Researcher: The target is a BadM/Rrf2 family transcriptional regulator from Bacteroidota: MLSQKSKYALKALGYLAKFHGNGPVLMSTIAREKKIPLAFLENIFHELKKKGFLLSHRGRFGGYILAQDPDKISVASIIRIVNGPLAMLPCVSLNFYTTCNDCCEATCGLRGIFQETRDALLKVLENKYLSDIIDKDLK

The starting binder is an antibody Fv: VH: EVQLVESGAEVKKPGSSVKVSCKASGYTFSDYAMHWVRQAPGQGLEWMGGILLLLDTAYYAQKFQGRVTITADESTSTAYMELSSLRSEDTAVYYCARNSESLPLGIGVWGQGTTVTVSS VL: QSALTQPASVSGSLGQSVTISCTGTSSDIGGYNYFSWYQQHPGKAPNLMIYETTRLSGVSNRFSGSKSGNTASLTISGLQAEDEADYYCSSSGYRGRTVFGGGTKLTVL

Computed backbone of the complex, before any changes:
């Protein structure tokens, strides 16, 4: 399940993508228009800027733009940065054992399966871009 | 105080090109996008394209794709629009225009317009 | 993206009210893109008047914008001679793409 952070990040980036080409957008404007808590958005944008997905002019008090056209920014790349683990059975298997020999073999096998499942989901999302989540009328 | 000052009027022959300049002052040039809008005599407004200055990336209306080139020089705070293969129907006033400060999808600051006349 | 349809002309007497319509798609007006109203006097550059339904600073409260469905409306009350001008709606969105309506000439009688 996608985290709340991932949902907010995609909503905010969808807004930036929708109006890409119209100059930088203030974070306060995005927070108001997309109904995202400003402090939460500040944390999200700090991470995205560090990873090179956003540019800001005149620091965090100025506006933000996507560092690339939305048709070049995959959804998977955003999820890798802002989402917690895509856990299907995460904490139960990991929380039970750290170093048990018999349980480690079973745990490694189960981890392998869920890692493959996570990777398959992200691989599908690598072919989806921010331009795909903007609006069907923008083609 | 915010100003967009365009280059002077031009008279051109069919088949040639024109390059209109737009000098910006009174604000940080890269904080905004720059649009180009034209208006033929007695006609309406027509968006030609624009440039997102932070990325140095231009976008064009489909009608003008292949004939228009929009560029900018941040060191002189000047945007440029070049229209090639001119025809008589390209006779128009050409405006550069910047988006509004707090209303990024509103075009709030306009140049005075540059008249380009295409005649034999 | 799609053309915005405005009447070619409207008229009204001094002191009366007129309404100029602009019809587009649900993307243009109905909630996806942002629409605006511009006033243009002869020989002058356009002037942004209304952004969505909000008047810009310095615009007389005689001007008001509204929308319903895929139609935006500009209403000018208490008509004055200086209101005689061309009026354009526009829709703006992705990659800075902007579409203008054909314009409406307002004549003050």
């Amino acid at each position: 399940m996608l985290s709340q952070k991932s949902k907010y990040a995609l909503k905010a980036l969808g807004y930036l993508a929708k109006f890409h080409g119209n100059g930088p957008v203030l974070m306060s404007t995005i927070a108001r228009e997309k109904k995202i808590p400003l402090a939460f958005l500040e944390n999200i944008f700090h991470e995205l800027k560090k990873k090179g997905f956003l540019l800001s002019h005149r620091g965090r008090f100025g506006g933000y733009i996507l560092a690339q056209d939305p048709d070049k920014i995959s959804v998977a790349s955003i999820i890798r940065i802002v989402n917690g683990p895509l856990a299907m059975l995460p904490c139960v298997s990991l929380n039970f054992y750290t170093t048990c020999n018999d349980c480690c073999e079973a745990t490694c096998g189960l981890r392998g399966i869920f890692q493959e499942t996570r990777d398959a989901l992200l691989k599908v999302l690598e072919n989806k871009y921010l331009s795909d989540i903007i609006d069907k009328d923008l083609k | 105080e915010v100003q967009l000052v365009e280059s002077g009027a031009e008279v051109k022959k069919p088949g040639s090109s024109v390059k209109v300049s737009c000098k910006a002052s009174g604000y940080t040039f890269s904080d905004y996008a720059m649009h180009w809008v034209r208006q033929a005599p007695g006609q309406g407004l027509e968006w030609m394209g624009g440039i997102l200055l932070l990325l140095d990336t231009a976008y064009y209306a489909q009608k003008f794709q292949g004939r228009v080139t929009i560029t900018a020089d941040e060191s002189t705070s000047t945007a440029y629009m070049e229209l090639s293969s001119l025809r008589s129907e390209d006779t128009a006033v050409y405006y550069c225009a910047r988006n509004s400060e707090s209303l990024p999808l509103g075009i709030g600051v306009w140049g005075q317009g540059t008249t380009v006349t295409v005649s034999s | 993206q799609s053309a915005l349809t405005q009447p070619a002309s409207v008229s009204g007497s001094l002191g009366q009210s007129v309404t100029i319509s602009c019809t587009g798609t649900s993307s243009d007006i109905g909630g996806y893109n942002y629409f605006s109203w511009y006033q243009q006097h002869p020989g002058k550059a356009p002037n942004l008047m209304i952004y969505e339904t909000t008047r810009l600073s310095g615009v007389s409260n005689r001007f008001s914008g509204s929308k319903s469905g895929n139609t935006a409306s500009l209403t000018i009350s208490g008509l004055q001679a200086e209101d005689e001008a061309d009026y354009y709606c526009s829709s703006s969105g992705y990659r800075g793409r902007t579409v203008f309506g054909g314009g409406t000439k307002l004549t003050v009688l």

Where does it sit?

Modeller: On the target's Lys18 to Leu26 stretch, the strands carrying His57 and Ile65, and the acidic Asp69 and Asp71. Binder residues are marked HC (heavy chain) or LC (light chain), unmarked residues are the target's, and numbering is sequential along each chain. All structures and outcomes here are predictions, with no measurements behind them.

Researcher: HC Ser30 grazes His57, while LC Arg95 bonds to the His20 backbone and salt-bridges Asp69 and Asp71. What is the expected outcome of HC S30N with LC R95A?

Modeller: Probably greatly diminished binding. No reliable pose emerges, plausibly because alanine cannot pair with the aspartates.

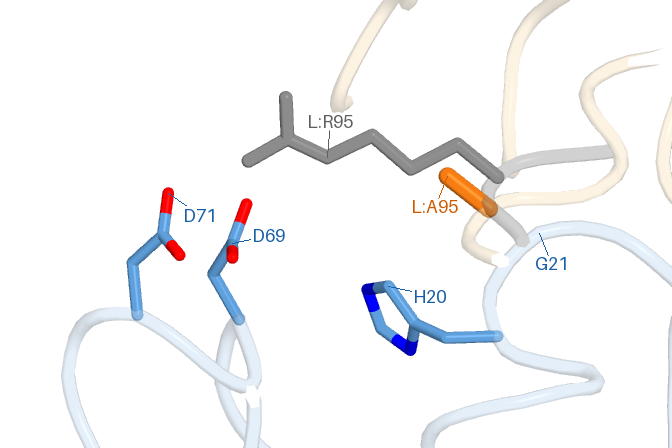
LC R95A near His20, Asp69 and Asp71, with the old side chain gray, the new orange and target residues blue. Here and below, any dashes link polar atoms that lie close in one sampled model; a bond that most other predictions lack is treated as absent in the text.

Researcher: HC Leu103 and LC Gly30 make no steady contact. Would HC L103W with LC G30R help or hurt?

Modeller: Help, by prediction, so this becomes the template, the design that changes are made on. HC Trp103 lies against Phe19 and Asn22 and bonds to the Pro24 backbone, while LC Arg30 only brushes Asp135. The broad ring probably covers surface that leucine misses.

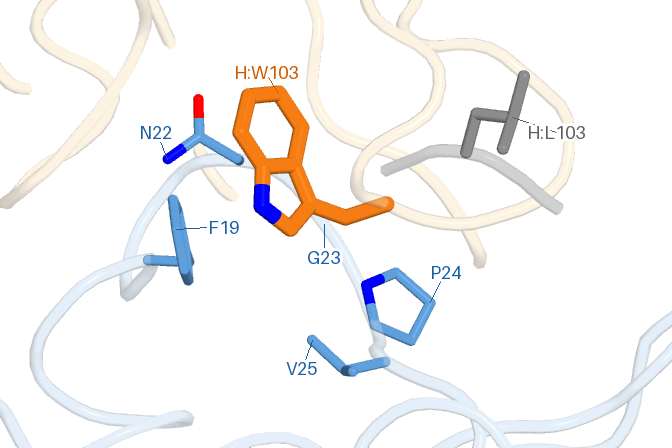
HC L103W near Phe19, Asn22 and Pro24, with the old binder overlaid on the new pose.

Researcher: Rate HC W103L with LC G96T, which replace that ring and a glycine bonded to the His20 backbone.

Modeller: Very harmful, most likely. LC Thr96 hydrogen-bonds to Asn22, but HC Leu103 makes no lasting contact and the pose shifts. Both the missing ring and a crowded glycine position could contribute.

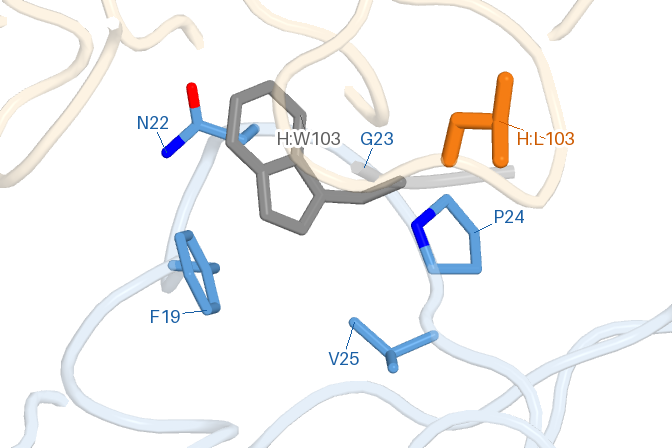
HC W103L near Phe19, Asn22 and Pro24.

Researcher: HC Asn99 bonds to the Asn22 backbone, and LC Phe35 has no steady contact. Does the variant with HC N99G and LC F35V lose affinity?

Modeller: Yes, much predicted affinity is lost, and placement becomes uncertain. Removing a hydrogen bond and shrinking a possible internal support may loosen the loops.

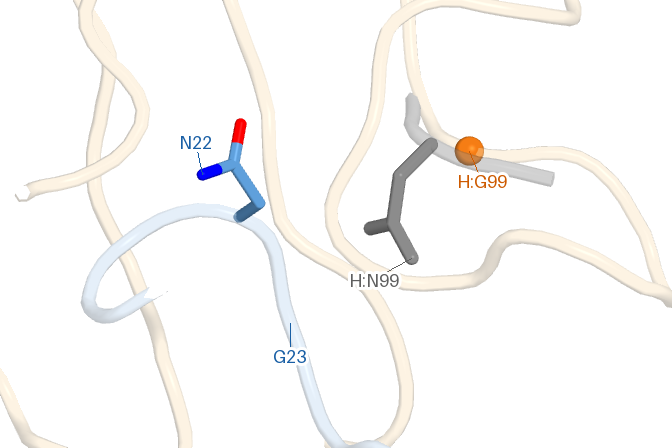
HC N99G near Asn22 and Gly23, overlaid on the template's pose.

Researcher: HC Leu55 rests on Ile65 and Ala67, and HC Ser102 bonds to the Leu26 backbone. Would swapping in HC L55H and HC S102D be an upgrade?

Modeller: No, a large predicted downgrade, without a dependable pose. Polar histidine and charged aspartate probably suit these nonpolar neighbours poorly.

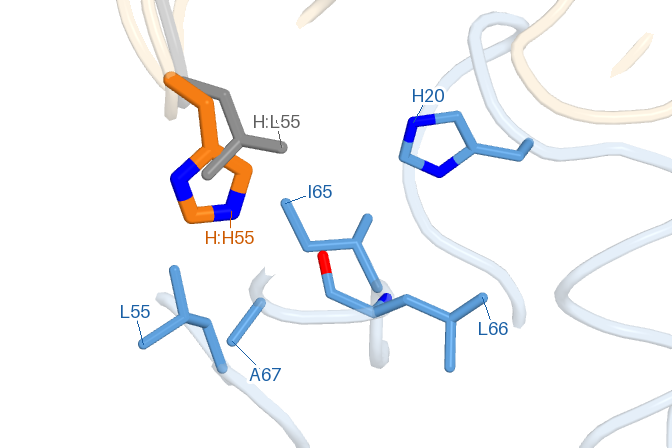
HC L55H near Ile65 and Ala67, overlaid on the template's pose.

Researcher: HC S102E and HC W103E replace the serine on Leu26 and the ring on Phe19. Does this variant retain less affinity than the template?

Modeller: Yes, it is predicted to retain less. HC Glu102 skims Leu26 and Phe61, and HC Glu103 finds no steady partner. Carboxylates seem poor substitutes for the lost packing.

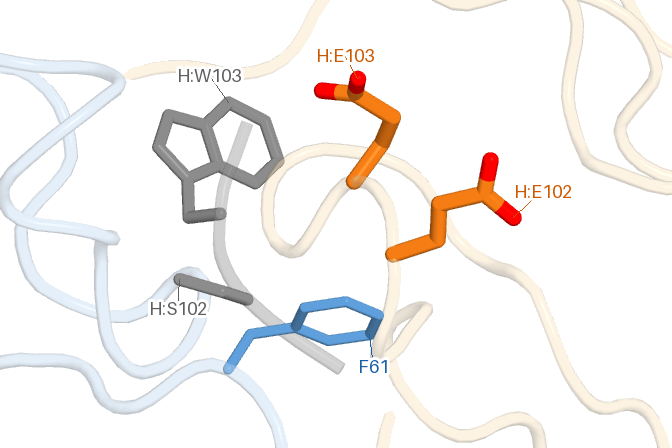
HC W103E and HC S102E with Phe61, the old binder overlaid on the new pose.

Researcher: HC Leu54 nestles against the target's Leu55, His57 and Ile65, and HC Trp103 against Phe19. What is expected of HC L54Q with HC W103T?

Modeller: Probably much weaker binding, with no settled pose. Two hydrophobic contacts turn polar together, likely burying less nonpolar surface.

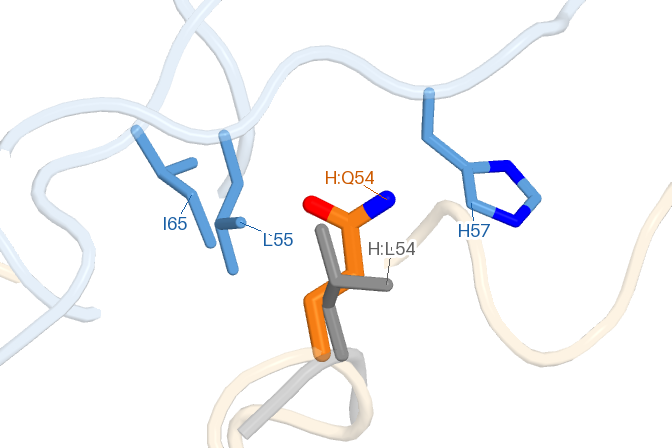
HC L54Q near target Leu55, His57 and Ile65, overlaid on the template's pose.

Researcher: LC Ser27 has no steady contact in the template, while LC Arg95 bridges Asp69 and Asp71. Would LC S27E with LC R95K help or hurt?

Modeller: Hurt badly, in the prediction, leaving no trustworthy pose. Lysine keeps the charge, so arginine's forked tip may matter, though the added glutamate could also be responsible.

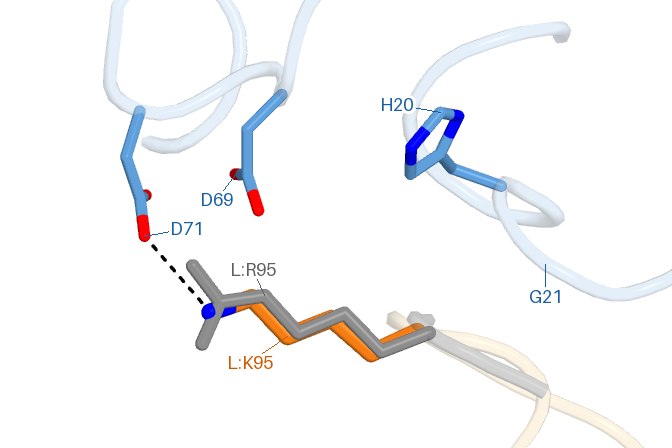
LC R95K near His20, Asp69 and Asp71.

Researcher: HC Tyr59 hydrogen-bonds to His20 and Asp69, and LC Ile29 leans on Leu138. Rate HC Y59L with LC I29Q.

Modeller: Very harmful, most likely, and the binder cannot be placed reliably. Leucine lacks the bonding hydroxyl and glutamine is less hydrophobic than isoleucine, so either could explain it.

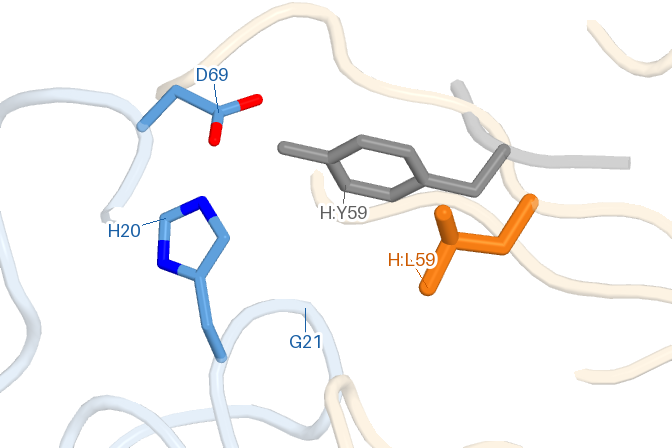
HC Y59L near His20, Gly21 and Asp69.

Researcher: LC Ser92 grazes Phe19 and Asn22, and LC Arg95 holds the aspartate pair. Does the variant with LC S92M and LC R95Y lose affinity?

Modeller: Yes, predicted affinity falls sharply, and no clear pose remains. Tyrosine cannot form salt bridges, and methionine may crowd the loop.

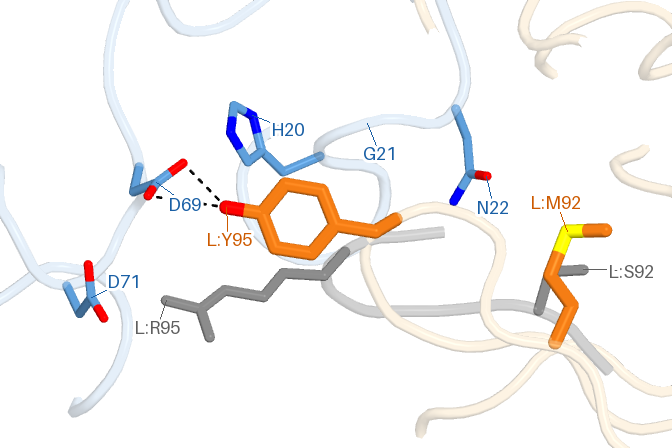
LC R95Y and LC S92M near Asn22, Asp69 and Asp71.

Researcher: The LC Gly93 backbone bonds to Asn22. Suppose someone swaps in LC G93R, plus LC R95N opposite the aspartates. Is that an upgrade?

Modeller: No, a steep predicted downgrade, with the pose unresolved. An arginine two positions away apparently cannot stand in for the original, and may not fit.

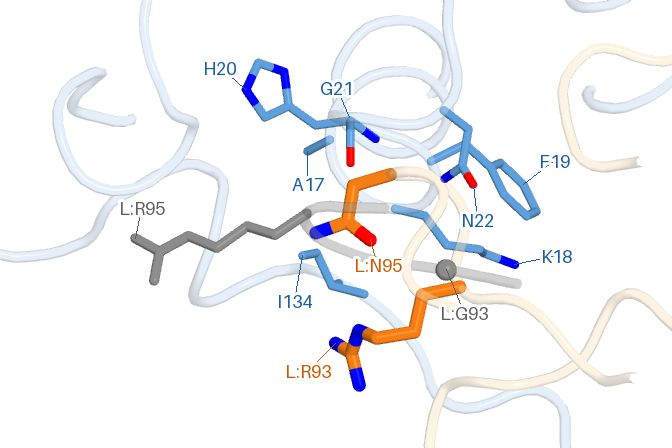
LC R95N and LC G93R near Phe19, His20 and Asn22, overlaid on the template's pose.

Researcher: LC Tyr34 touches Phe19 and hydrogen-bonds to Glu33, while LC Gly93 meets Asn22. Does the variant with LC Y34N and LC G93I retain less affinity?

Modeller: Yes, far less as modelled, with no convincing pose. Asparagine is probably too short to replace tyrosine, and isoleucine may obstruct the backbone's close approach.

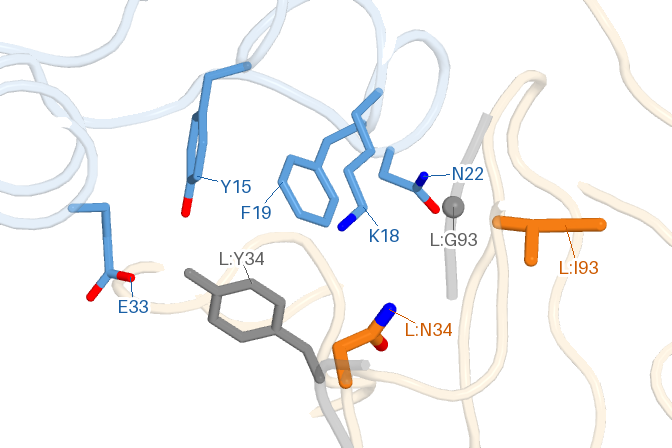
LC Y34N and LC G93I near Phe19, Asn22 and Glu33.

Researcher: HC Asn99 bonds to Asn22, and the LC Gly31 backbone to Lys18. What is expected of HC N99G with LC G31R?

Modeller: Probably diminished binding. Both bonds disappear, and LC Arg31 merely brushes Asp135, Asp137 and Leu138, seemingly too little to compensate. A pose survives here, hinting that LC F35V contributes to the larger loss when paired with HC N99G.

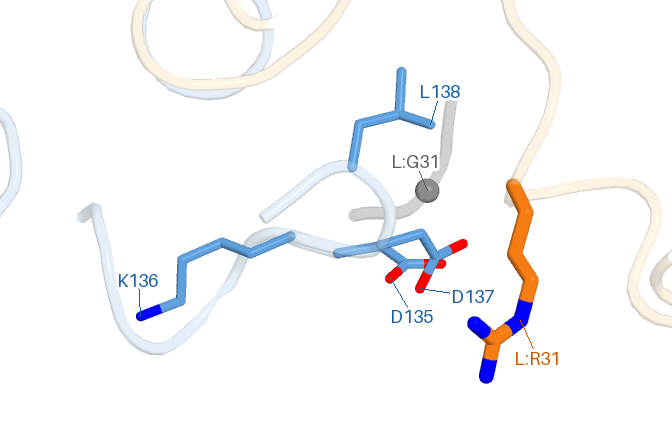
LC G31R near Asp135, Asp137 and Leu138.

Researcher: HC Asp31 hydrogen-bonds to His57, and HC Ala33 sits against Asn22. Would HC D31L with HC A33S help or hurt?

Modeller: Hurt, the prediction says. HC Leu31 contacts Gly23, Pro24, His57 and Ile65, and HC Ser33 bonds to Asn22. However, the pose shifts, parting HC Tyr59 from His20 and HC Leu55 from Ala67, which may outweigh those gains.

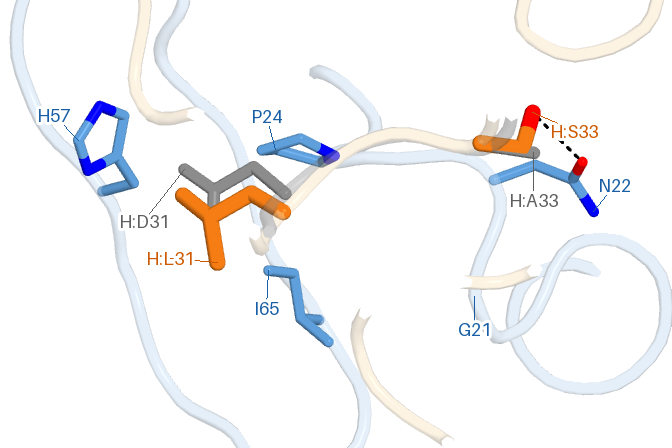
HC D31L and HC A33S near Asn22, Pro24 and His57, with the old binder overlaid on the new pose.

Researcher: HC Leu54 touches the target's Leu55, His57 and Ile65, and HC Ser102 bonds to Leu26. Rate HC L54I with HC S102M.

Modeller: Very beneficial, most likely, and this becomes the template. HC Ile54 keeps the target's Leu55 and Ile65, while HC Met102 trades the hydrogen bond for packing against Pro24 and Leu26. HC Trp103 and LC Tyr34 gain hydrogen bonds to Tyr15. Flexible, nonpolar methionine plausibly suits this patch better than serine or the acids, though neither change appears alone.

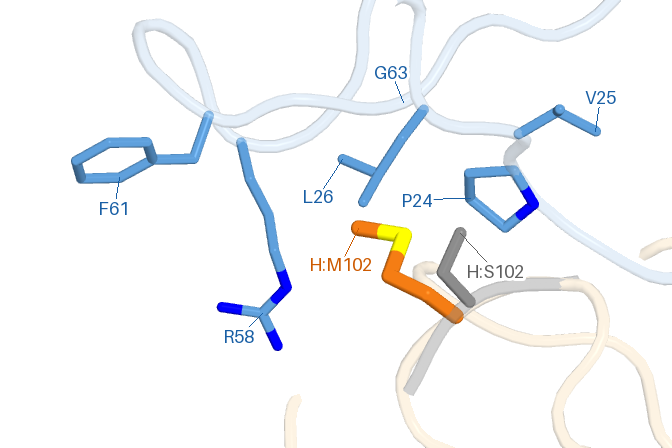
HC S102M near Pro24, Leu26 and Phe61.

Researcher: HC Trp103 now contacts Tyr15, Phe19, Asn22, Pro24 and Val25, and LC Arg95 still bridges the aspartates. Does the variant with HC W103A and LC R95S lose affinity?

Modeller: Yes, a great deal by prediction, and no credible pose is found. Such small side chains presumably replace neither the aromatic packing nor the salt bridges.

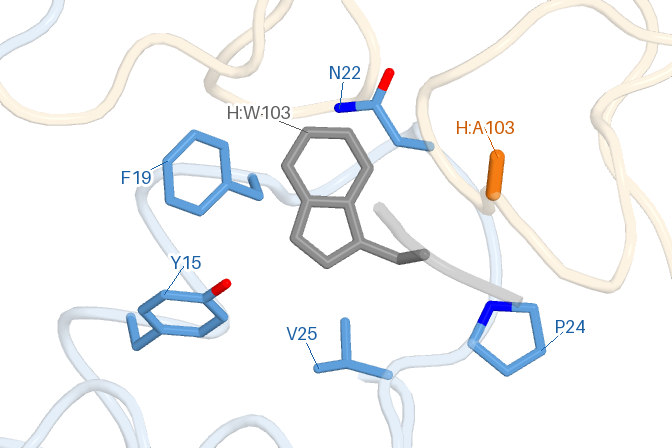
HC W103A near Tyr15, Phe19 and Val25, overlaid on the template's pose.

Researcher: HC Tyr32 hydrogen-bonds to Arg58, and LC Gly96 to the His20 backbone. Would swapping in HC Y32F and LC G96D be an upgrade?

Modeller: No, a major predicted downgrade, with placement uncertain. Phenylalanine lacks the hydroxyl, and aspartate, like threonine, may strain a loop that suits glycine.

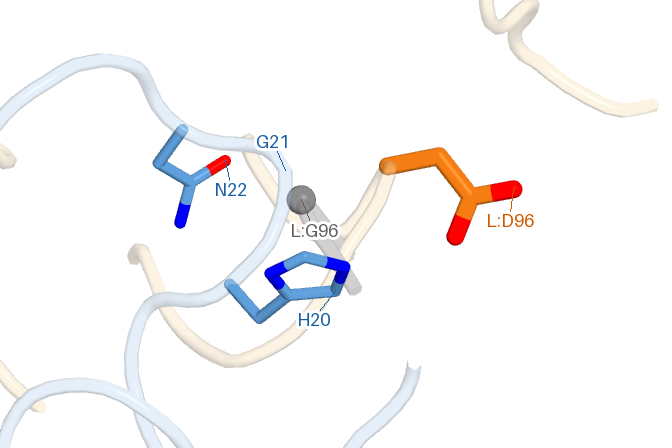
LC G96D near His20, Gly21 and Asn22.

Researcher: Which design is best overall?

Modeller: The one carrying HC L54I, HC S102M, HC L103W and LC G30R. It is predicted to bind far better than the start, with moderate confidence in its interface: VH: EVQLVESGAEVKKPGSSVKVSCKASGYTFSDYAMHWVRQAPGQGLEWMGGILLILDTAYYAQKFQGRVTITADESTSTAYMELSSLRSEDTAVYYCARNSEMWPLGIGVWGQGTTVTVSS VL: QSALTQPASVSGSLGQSVTISCTGTSSDIRGYNYFSWYQQHPGKAPNLMIYETTRLSGVSNRFSGSKSGNTASLTISGLQAEDEADYYCSSSGYRGRTVFGGGTKLTVL

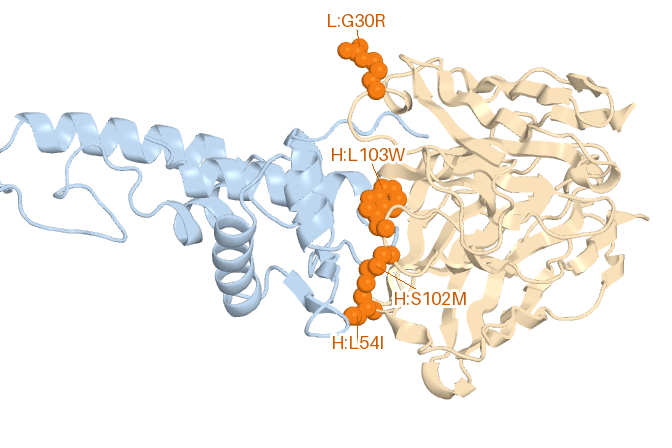
The final complex, with the target pale blue, the binder pale orange and side chains that differ from the start as orange spheres.

Researcher: What does this target want from a binder?

Modeller: Because the changes come in pairs, individual roles are inferred. The predictions favor tryptophan at HC 103 against Tyr15 and Phe19, methionine at HC 102 over Pro24 and Leu26, and aliphatic side chains at HC 54 and HC 55 by Ile65 and Ala67. They favor keeping arginine at LC 95 for the aspartates, glycines at LC 93 and LC 96 for close backbone bonds, and hydrogen-bonding tyrosines at HC 59 and LC 34. They disfavor polar or acidic replacements at the hydrophobic contacts, bulk at those glycines, and new contacts that displace established ones.